Reshaping an antibody interface against a Fictibacillus anti-sigma factor antagonist

The target was an anti-sigma factor antagonist from Fictibacillus: MNLQINHHTIEQTHSLKLAGEVDAYTAPKLKEVLVPLTEKEGQEIIIDLSGIEYMDSTGLGIFVGALKSTKANNSSMKLRGMTERVRRIFEITGLTEVMDIENEVKGEAK

The starting binder was an antibody Fv: VH: QVQLVQSGAEVKKPGASVKVSCKASGYTFTIYLINWVRQAPGQGLEWMGEIILHSGLTYYDEKFQGRVTMTRDTSISTAYMELSRLRSDDTAVYYCARSTLEDIDSFDYWGQGTTVTVSS VL: DIQMTQSPSFLSASVGDRVTITCRASQSISRVLAWYQQKPEKAPKRLIYKASTLASGVPSRFSGSGSGTEFTLTISSLQPEDFATYYCQQNYFLPATFGQGTKLEIK

This is the structural model for those sequences.
Amino acid sequence: MNLQINHHTIEQTHSLKLAGEVDAYTAPKLKEVLVPLTEKEGQEIIIDLSGIEYMDSTGLGIFVGALKSTKANNSSMKLRGMTERVRRIFEITGLTEVMDIENEVKGEAK
Amino acid sequence: QVQLVQSGAEVKKPGASVKVSCKASGYTFTIYLINWVRQAPGQGLEWMGEIILHSGLTYYDEKFQGRVTMTRDTSISTAYMELSRLRSDDTAVYYCARSTLEDIDSFDYWGQGTTVTVSS
Amino acid sequence: DIQMTQSPSFLSASVGDRVTITCRASQSISRVLAWYQQKPEKAPKRLIYKASTLASGVPSRFSGSGSGTEFTLTISSLQPEDFATYYCQQNYFLPATFGQGTKLEIK
């Protein structure tokens, strides 16, 4: 089980590019990078999921928690590049209705 | 205990339609997927499609597109599969099967099956 | 669509034997593979999911392995109740697809 995270920041915009799998074994690595960003005020967090081949309920929980944290701190989180498989998981759980999802960064805050 | 109970056997003529029901008990019906899988006599398993129970969103195998409709009624915990313009090669046992979030890709519980016979 | 090819199609074995059934996917499906057992006139029963996770209530003599395109179901010591037809199934890509089945008979 493997997860690679590439993080870079331009001003108050944080871009995370994920590759591999997000499950119970890799979730701590993702949480360690993502959660501190969500706890800052006025941040935009852009997460590229195009390299994610597998995600389970533990992985989904990380994203739900991060969304809640961004709302509490007047920050935003946007997801892009979902594979058909990852999108299906979000659809089944109803998360496509609550997450800010698109293919490109448009400067939106949610 | 978890149960999926399907409607009884049906005998149909070519050109007719059949609607099979799948009633759930022992769990919250709206959280999961219902899949429909059929098996012709002496043959293997053939996936027909799925329905996401909370939204009603469906995906059908291309070979059934235009002939199959999958629906659900959450108030009575029941999913339905309707197959139209029946042919003799639609003779099969039709199963409903559920998937849960723990593993959306497999079917952890199956109905008992509904035999549909299409003969002239 | 993903083709799932099981080998062998038929298998004859004795109680106590170690039995191995293989399943090959036409392209990588990661570890997203399930195994089912089906007895005559019964609905299928899930044995293994995520390639190697044993389903609740399934005896430990059943095990699964593999990732990518090649997968194996193993019964370490065959019991009389294990005579059945076995199917692999993928749902990494829609539409979901099944292998053609492996019928396991008593020798």
């Amino acid at each position: 089980m493997n997860l690679q995270i590439n993080h870079h920041t331009i001003e108050q915009t944080h871009s995370l590019k994920l590759a591999g799998e997000v499950d119970a074994y890799t979730a701590p690595k993702l949480k360690e990078v993502l959660v501190p960003l969500t706890e800052k005020e006025g941040q935009e967090i852009i997460i590229d999921l195009s390299g994610i081949e597998y995600m389970d309920s533990t992985g989904l929980g990380i994203f739900v928690g991060a969304l809640k944290s961004t709302k509490a701190n007047n920050s935003s989180m946007k997801l892009r590049g979902m594979t058909e498989r990852v999108r299906r998981i979000f659809e089944i759980t109803g998360l496509t209705e609550v997450m800010d999802i698109e293919n490109e960064v448009k400067g939106e805050a949610k | 205990q978890v149960q999926l109970v399907q409607s009884g056997a049906e005998v149909k003529k070519p050109g007719a339609s059949v609607k099979v029901s799948c009633k759930a008990s022992g769990y919250t019906f709206t959280i999961y997927l219902i899949n429909w899988v059929r098996q012709a006599p002496g043959q293997g398993l053939e996936w027909m499609g799925e329905i996401i129970l909370h939204s009603g969103l469906t995906y059908y195998d291309e070979k059934f597109q235009g002939r199959v409709t999958m629906t659900r009624d959450t108030s009575i915990s029941t999913a339905y599969m309707e197959l139209s313009r029946l042919r003799s090669d639609d003779t099969a046992v039709y199963y409903c099967a559920r998937s849960t979030l723990e593993d959306i890709d497999s079917f952890d519980y199956w109905g008992q099956g509904t035999t549909v016979t299409v003969s002239s | 669509d993903i083709q799932m090819t099981q080998s062998p199609s038929f298998l004859s074995a004795s109680v106590g034997d170690r039995v191995t059934i293989t399943c090959r996917a036409s392209q990588s499906i990661s570890r997203v593979l399930a195994w089912y057992q089906q007895k005559p006139e019964k609905a299928p029963k899930r044995l293994i999911y995520k390639a190697s996770t044993l389903a609740s209530g399934v005896p430990s003599r059943f095990s699964g392995s593999g990732s990518g395109t090649e997968f194996t179901l193993t019964i370490s010591s065959l019991q009389p109740e294990d005579f059945a037809t076995y199917y692999c199934q993928q749902n990494y890509f829609l539409p979901a697809t099944f292998g053609q089945g492996t019928k396991l008979e008593i020798k």

The site ran from a hydrophobic helical patch at I89 and I92, past the basic pair R85 and R88, to loops carrying Y54 and the acidic E21, D23 and E53. Antibody residues are marked HC or LC for heavy or light chain and numbered sequentially along each; unmarked residues are the target's. Every structure and outcome here was predicted by a model, and none was measured. Each round altered the best design so far, called the template.

Round 1 combined HC I52Y, LC R31M and LC L94D. HC I52 had rested against E91 and I92, and LC L94 against R88, while LC R31 touched M1 and Y54 and formed salt bridges with E21 and D23. The predicted interface afterward was far less stable. No reliable pose emerged, so contacts could not explain the loss.

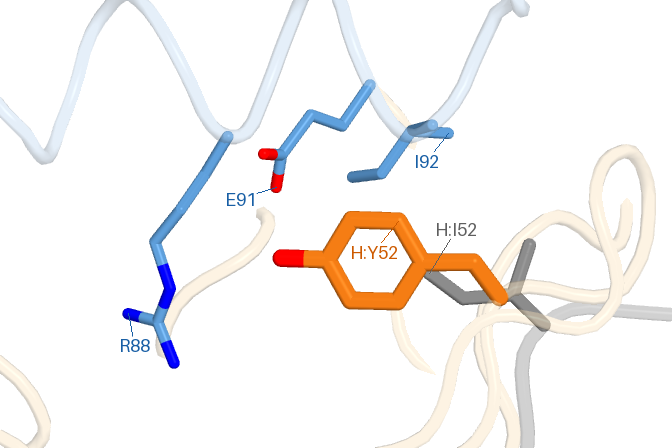
HC I52Y beside R88, E91 and I92, with the old side chain gray, the new one orange and target residues blue. The close-ups each come from a single predicted structure, whose polar contacts are dashed; the description keeps to bonds found in a majority of the models.

Round 2 tried HC I52W, HC L57N and LC R31W, revisiting two of those positions and replacing a leucine that grazed E91. The bottom line was much poorer predicted binding. The pose was again uncertain, though two tryptophans may simply have been too bulky.

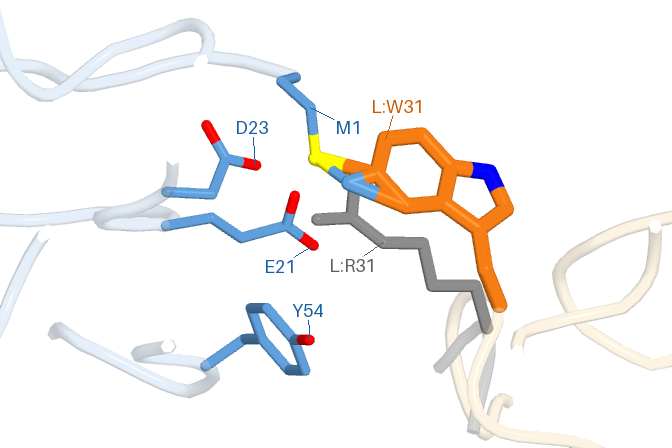
LC R31W with M1, E21, D23 and Y54.

Round 3 paired HC I52V, beside E91 and I92, with LC R31H, at the salt bridges to E21 and D23. Judged against the template, the pair conferred essentially no change in predicted binding, and was not kept. Valine retained only I92 and histidine only Y54, suggesting that those salt bridges were dispensable.

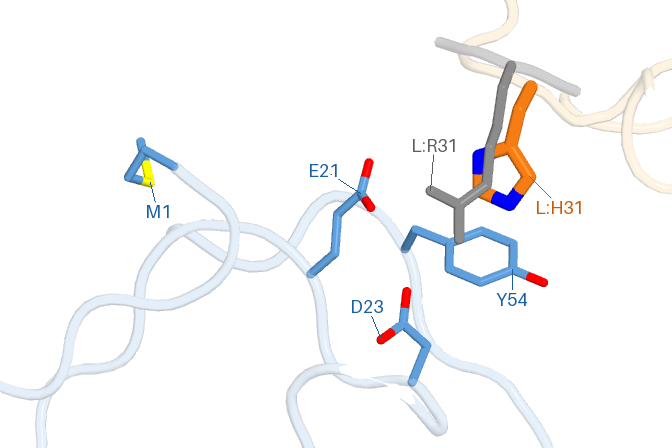
LC R31H with M1, E21, D23 and Y54.

Round 4 introduced HC I104F and LC S30Y. The isoleucine, in CDR-H3, had lain against I89 and I92; the serine scarcely reached E21. Expected binding was stronger than the template's, and both were carried forward. Phenylalanine kept the old contacts and added S57, L60 and T93, tyrosine settled against E53, and LC Y92 gained a hydrogen bond to E53. Either new ring may have helped by burying more surface.

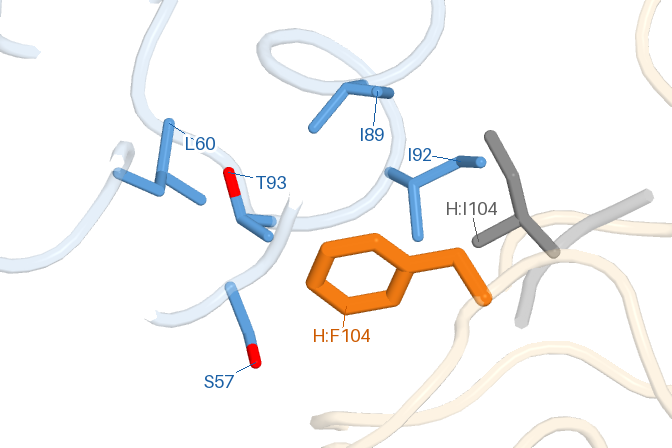
HC I104F among S57, L60, I89, I92 and T93.

Round 5 made HC E50D, at a salt bridge to R88, with HC I52F beside E91 and I92 and LC R31F at the acidic loop. Upon these substitutions, the modelled complex formed less readily. Aspartate kept the bridge, HC F52 met R88 and I92, and LC F31 met Y54. However, the pose shifted and HC H54 lost its hydrogen bonds to the backbone of E91, I92 and G94, a plausible source of the cost.

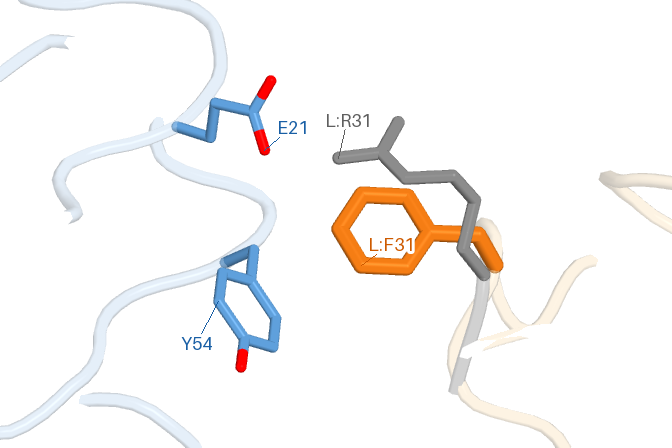
LC R31F near E21 and Y54, with the old binder laid onto the new pose.

Round 6 combined HC I52Y and LC R31V, at those same contacts, with HC D105E, which lengthened an aspartate bridging R85 and R88. The resulting interface was predicted to be far less stable. Without a dependable pose, the cause remained open.

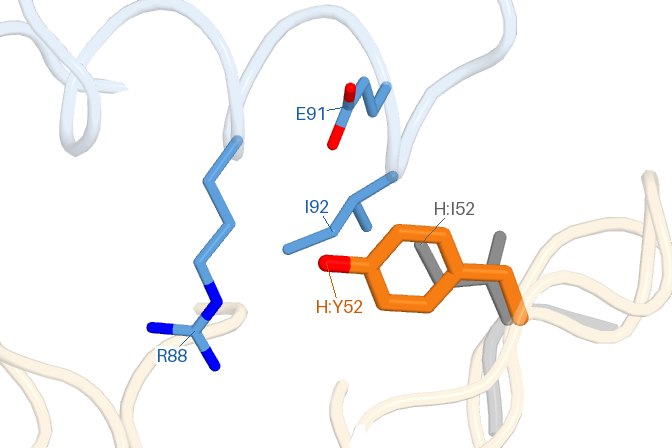
HC I52Y with R88, E91 and I92.

Round 7 brought HC I52M, LC V32Y and LC N91R. The isoleucine had touched E91 and I92, the valine Y54, and the asparagine had hydrogen-bonded to R85 and R88. The verdict was much poorer predicted binding, with no trustworthy pose. An arginine facing two target arginines could have been repelled, although it was not tested alone.

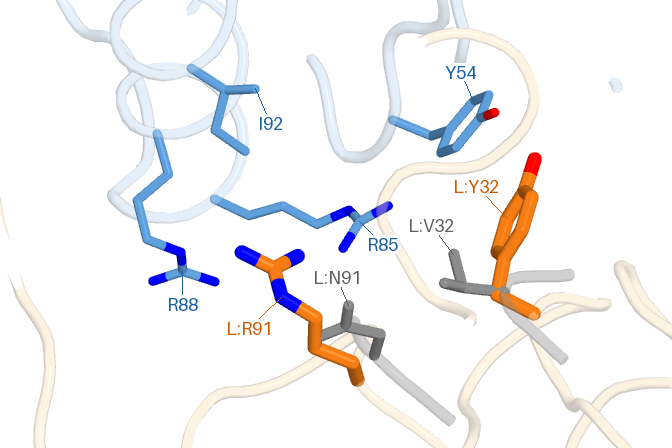
LC N91R and LC V32Y with Y54, R85, R88 and I92.

Round 8 joined HC H54N, at the histidine bonded to the target backbone, with HC F104I, which removed the ring from the hydrophobic patch. Against the template, these conferred diminished predicted binding. Asparagine only brushed E97, and isoleucine reached just I89 and I92. The hydrogen bond from HC L101 to S57 and a salt bridge from LC K50 to D56 also went. Lost polar anchoring and reduced burial could both have contributed.

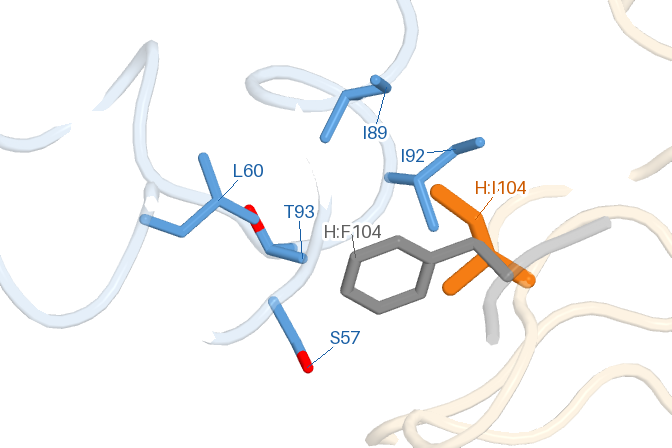
HC F104I among S57, L60, I89, I92 and T93.

Round 9 tested HC Y59V and LC Y92M. The first tyrosine had no lasting target contact; the second lay against E53 and R85 and hydrogen-bonded to E53. Expected binding was on par with the template's, and the template stayed. Valine remained out of contact and methionine kept only R85, so the bonds to E53 seemed to matter little.

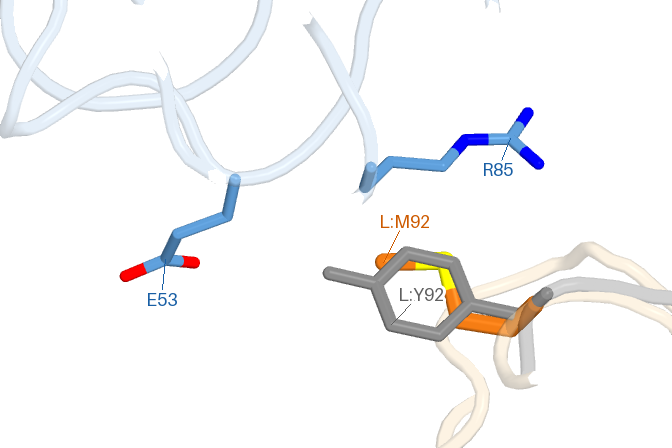
LC Y92M with E53 and R85.

Round 10 made HC E50Y, LC F93L and LC L94N. The glutamate had formed a salt bridge with R88, the leucine had leaned on it, and the phenylalanine had no regular partner. With these substitutions, the modelled complex formed more readily, and all three entered the template. HC Y50 hardly reached R88, but LC N94 hydrogen-bonded to it and LC L93 met E84 and R85. The backbone of LC Y92 also bonded to both arginines. A closer fit of CDR-L3 apparently outweighed the lost bridge and some polar contacts lost elsewhere.

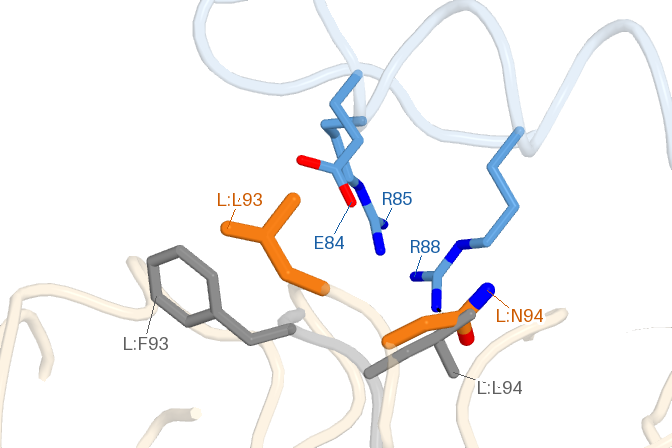
LC L94N and LC F93L with E84, R85 and R88.

Round 11 combined HC I52Y, beside E91 and I92, with LC Y92I and LC N94Y, whose old residues shared hydrogen bonds to E53, R85 and R88. The predicted interface became far less stable. No pose was reliable enough to show why, though every variant containing HC I52Y had now fared similarly.

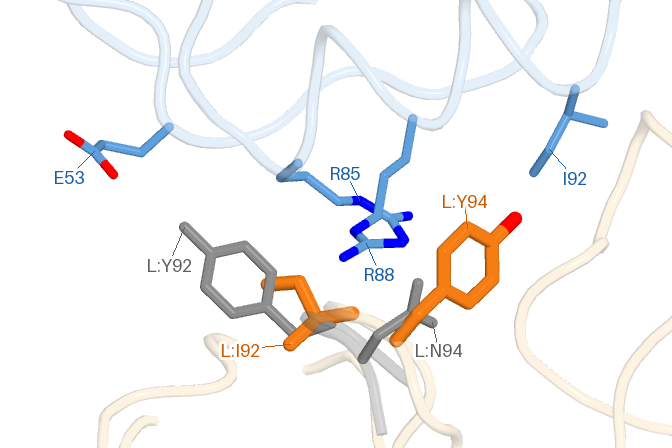
LC Y92I and LC N94Y with E53, R85, R88 and I92.

Round 12 paired HC I52V, again beside E91 and I92, with LC N91Y, replacing the asparagine bonded to both arginines. The bottom line was far poorer predicted binding, without a settled pose. Because the valine had been tolerated in round 3, suspicion fell on the tyrosine, probably too large for the space beside R88.

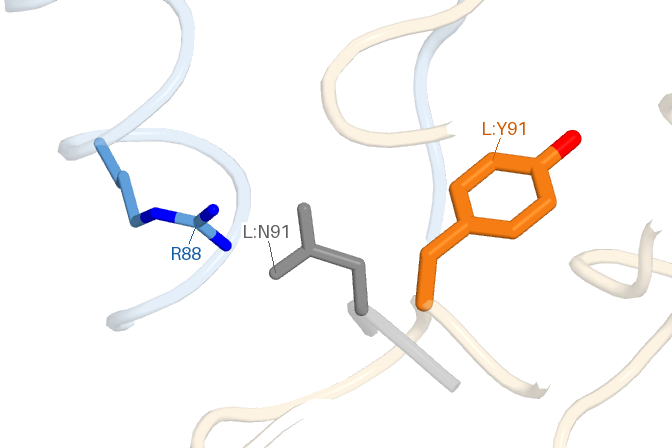
LC N91Y beside R88.

Round 13 tried HC L101Q, LC V32M and LC Y92H. The leucine had grazed S57, the valine touched Y54 and R85, and the tyrosine bonded to E53 and both arginines. Judged against the template, the set conferred diminished predicted binding. Glutamine and methionine reproduced the old contacts, but histidine held only R85, and LC N94 stopped packing against R88. A looser hold on R88 was a possible cause, but the contacts gave no clear answer.

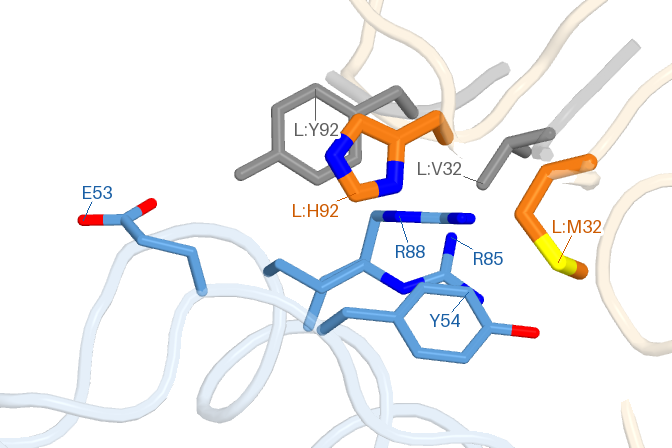
LC Y92H and LC V32M with E53, Y54, R85 and R88.

Round 14 introduced HC Y32L, where tyrosine had covered I92 and T93, and HC F107M, which lacked any steady target contact. Binding was expected to be stronger than the template's, and both were adopted. Leucine kept I92, and methionine stayed off the target. Elsewhere, HC Y50 gained a hydrogen bond to R88, LC N91 packed against R88 and HC L101 against S57, while some other contacts with R88 and T93 lapsed. The benefit may have come indirectly, through the loops resettling.

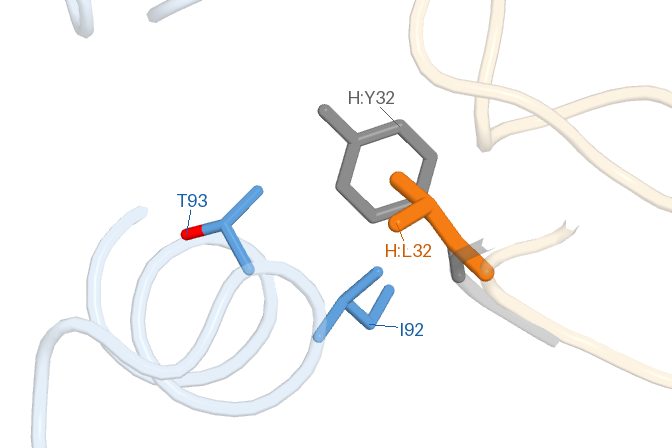
HC Y32L with I92 and T93.

Round 15 made HC Y50E and LC N94H, replacing two hydrogen-bond partners of R88. Upon this change, the modelled complex formed less readily. Glutamate restored the salt bridge and histidine still bonded to R88, but LC N91 lost its hydrogen bonds to that arginine. The arrangement around R88 seemed to count for more than added charge.

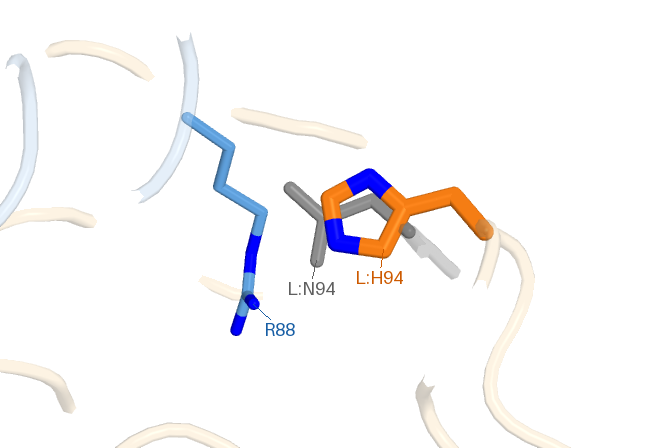
LC N94H beside R88.

Round 16 combined HC D105Y and LC N91Y, at two residues that each held R85 and R88. The interface afterward was predicted to be far less stable, and no credible pose was found. Large rings in place of compact polar groups probably disrupted the network around the arginines.

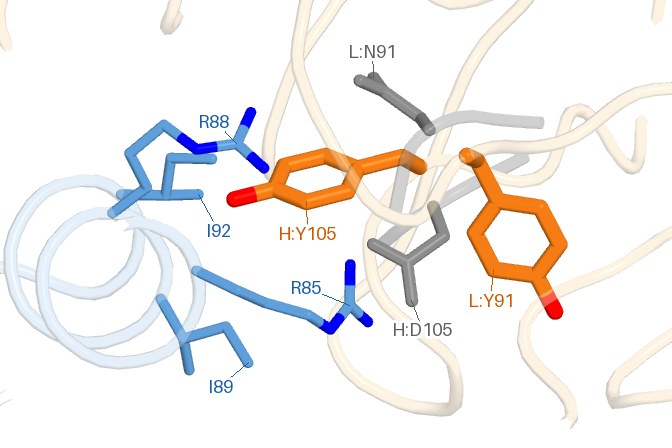
HC D105Y and LC N91Y with R85, R88, I89 and I92.

Round 17 paired HC F104W with LC R31Y. The phenylalanine had contacted D56, S57, I89 and I92, and the arginine M1, E21, D23 and Y54. The upshot was poorer predicted binding. Tryptophan added T93, and tyrosine kept Y54 and hydrogen-bonded to D23. However, HC Y50 and LC N91 lost hydrogen bonds to R88, and HC L101 left S57, perhaps because the new rings nudged the interface out of register.

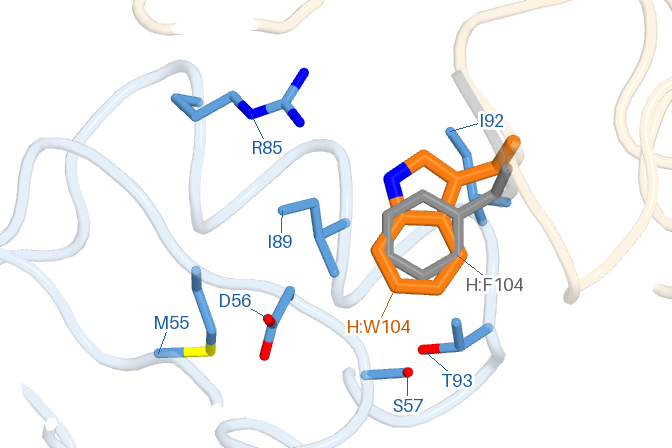
HC F104W among M55, D56, S57, R85, I89, I92 and T93.

Round 18 repeated HC Y50E and LC N94H at R88 and added HC L53F, where leucine had no persistent target contact. Against the template, these conferred greatly diminished predicted binding. R88 changed partners much as in round 15, and HC H54 also lost its bond to the G94 backbone. As the only difference from that round, HC L53F likely caused the further drop, perhaps by distorting CDR-H2, since it made no steady contact itself.

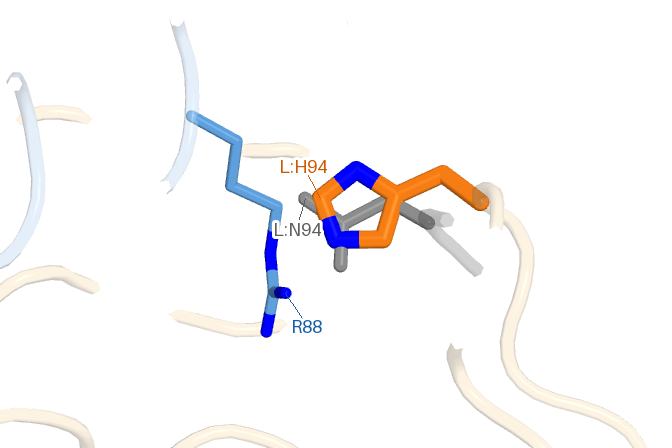
LC N94H with R88.

The best design was therefore the one from round 14, predicted to bind far better than the start. It carried HC Y32L, HC E50Y, HC I104F, HC F107M, LC S30Y, LC F93L and LC L94N: VH: QVQLVQSGAEVKKPGASVKVSCKASGYTFTILLINWVRQAPGQGLEWMGYIILHSGLTYYDEKFQGRVTMTRDTSISTAYMELSRLRSDDTAVYYCARSTLEDFDSMDYWGQGTTVTVSS VL: DIQMTQSPSFLSASVGDRVTITCRASQSIYRVLAWYQQKPEKAPKRLIYKASTLASGVPSRFSGSGSGTEFTLTISSLQPEDFATYYCQQNYLNPATFGQGTKLEIK

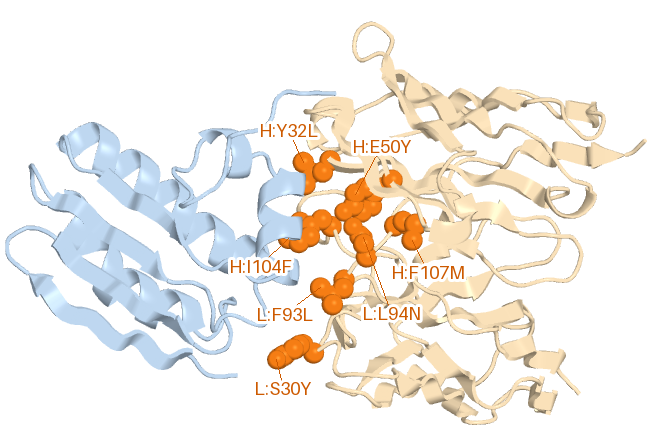
The whole final complex, with the target pale blue, the binder pale orange and side chains that differ from the start as orange spheres.

What the predictions favored was hydrophobic cover over I89 and I92 beside a well-fitted polar network around R85 and R88. The cover came from phenylalanine at HC 104 and aliphatic side chains at HC 32, HC 33 and HC 52, with HC H54 bonding to the adjoining target backbone. The arginines were best met by a short acid at HC 105, asparagines at LC 91 and LC 94, tyrosine at HC 50 and leucine at LC 93. Toward E53 and Y54, LC Y30, LC R31, LC V32 and LC Y92 completed the rim, where some polar contacts appeared expendable.

The predictions argued against aromatic rings at HC 52, bulky replacements at LC 91, phenylalanine at HC 53 and changes to HC D105, though most of these were seen only alongside other substitutions. They also disfavored extra charge or a larger ring when it came at the expense of the hydrogen bonds holding R88.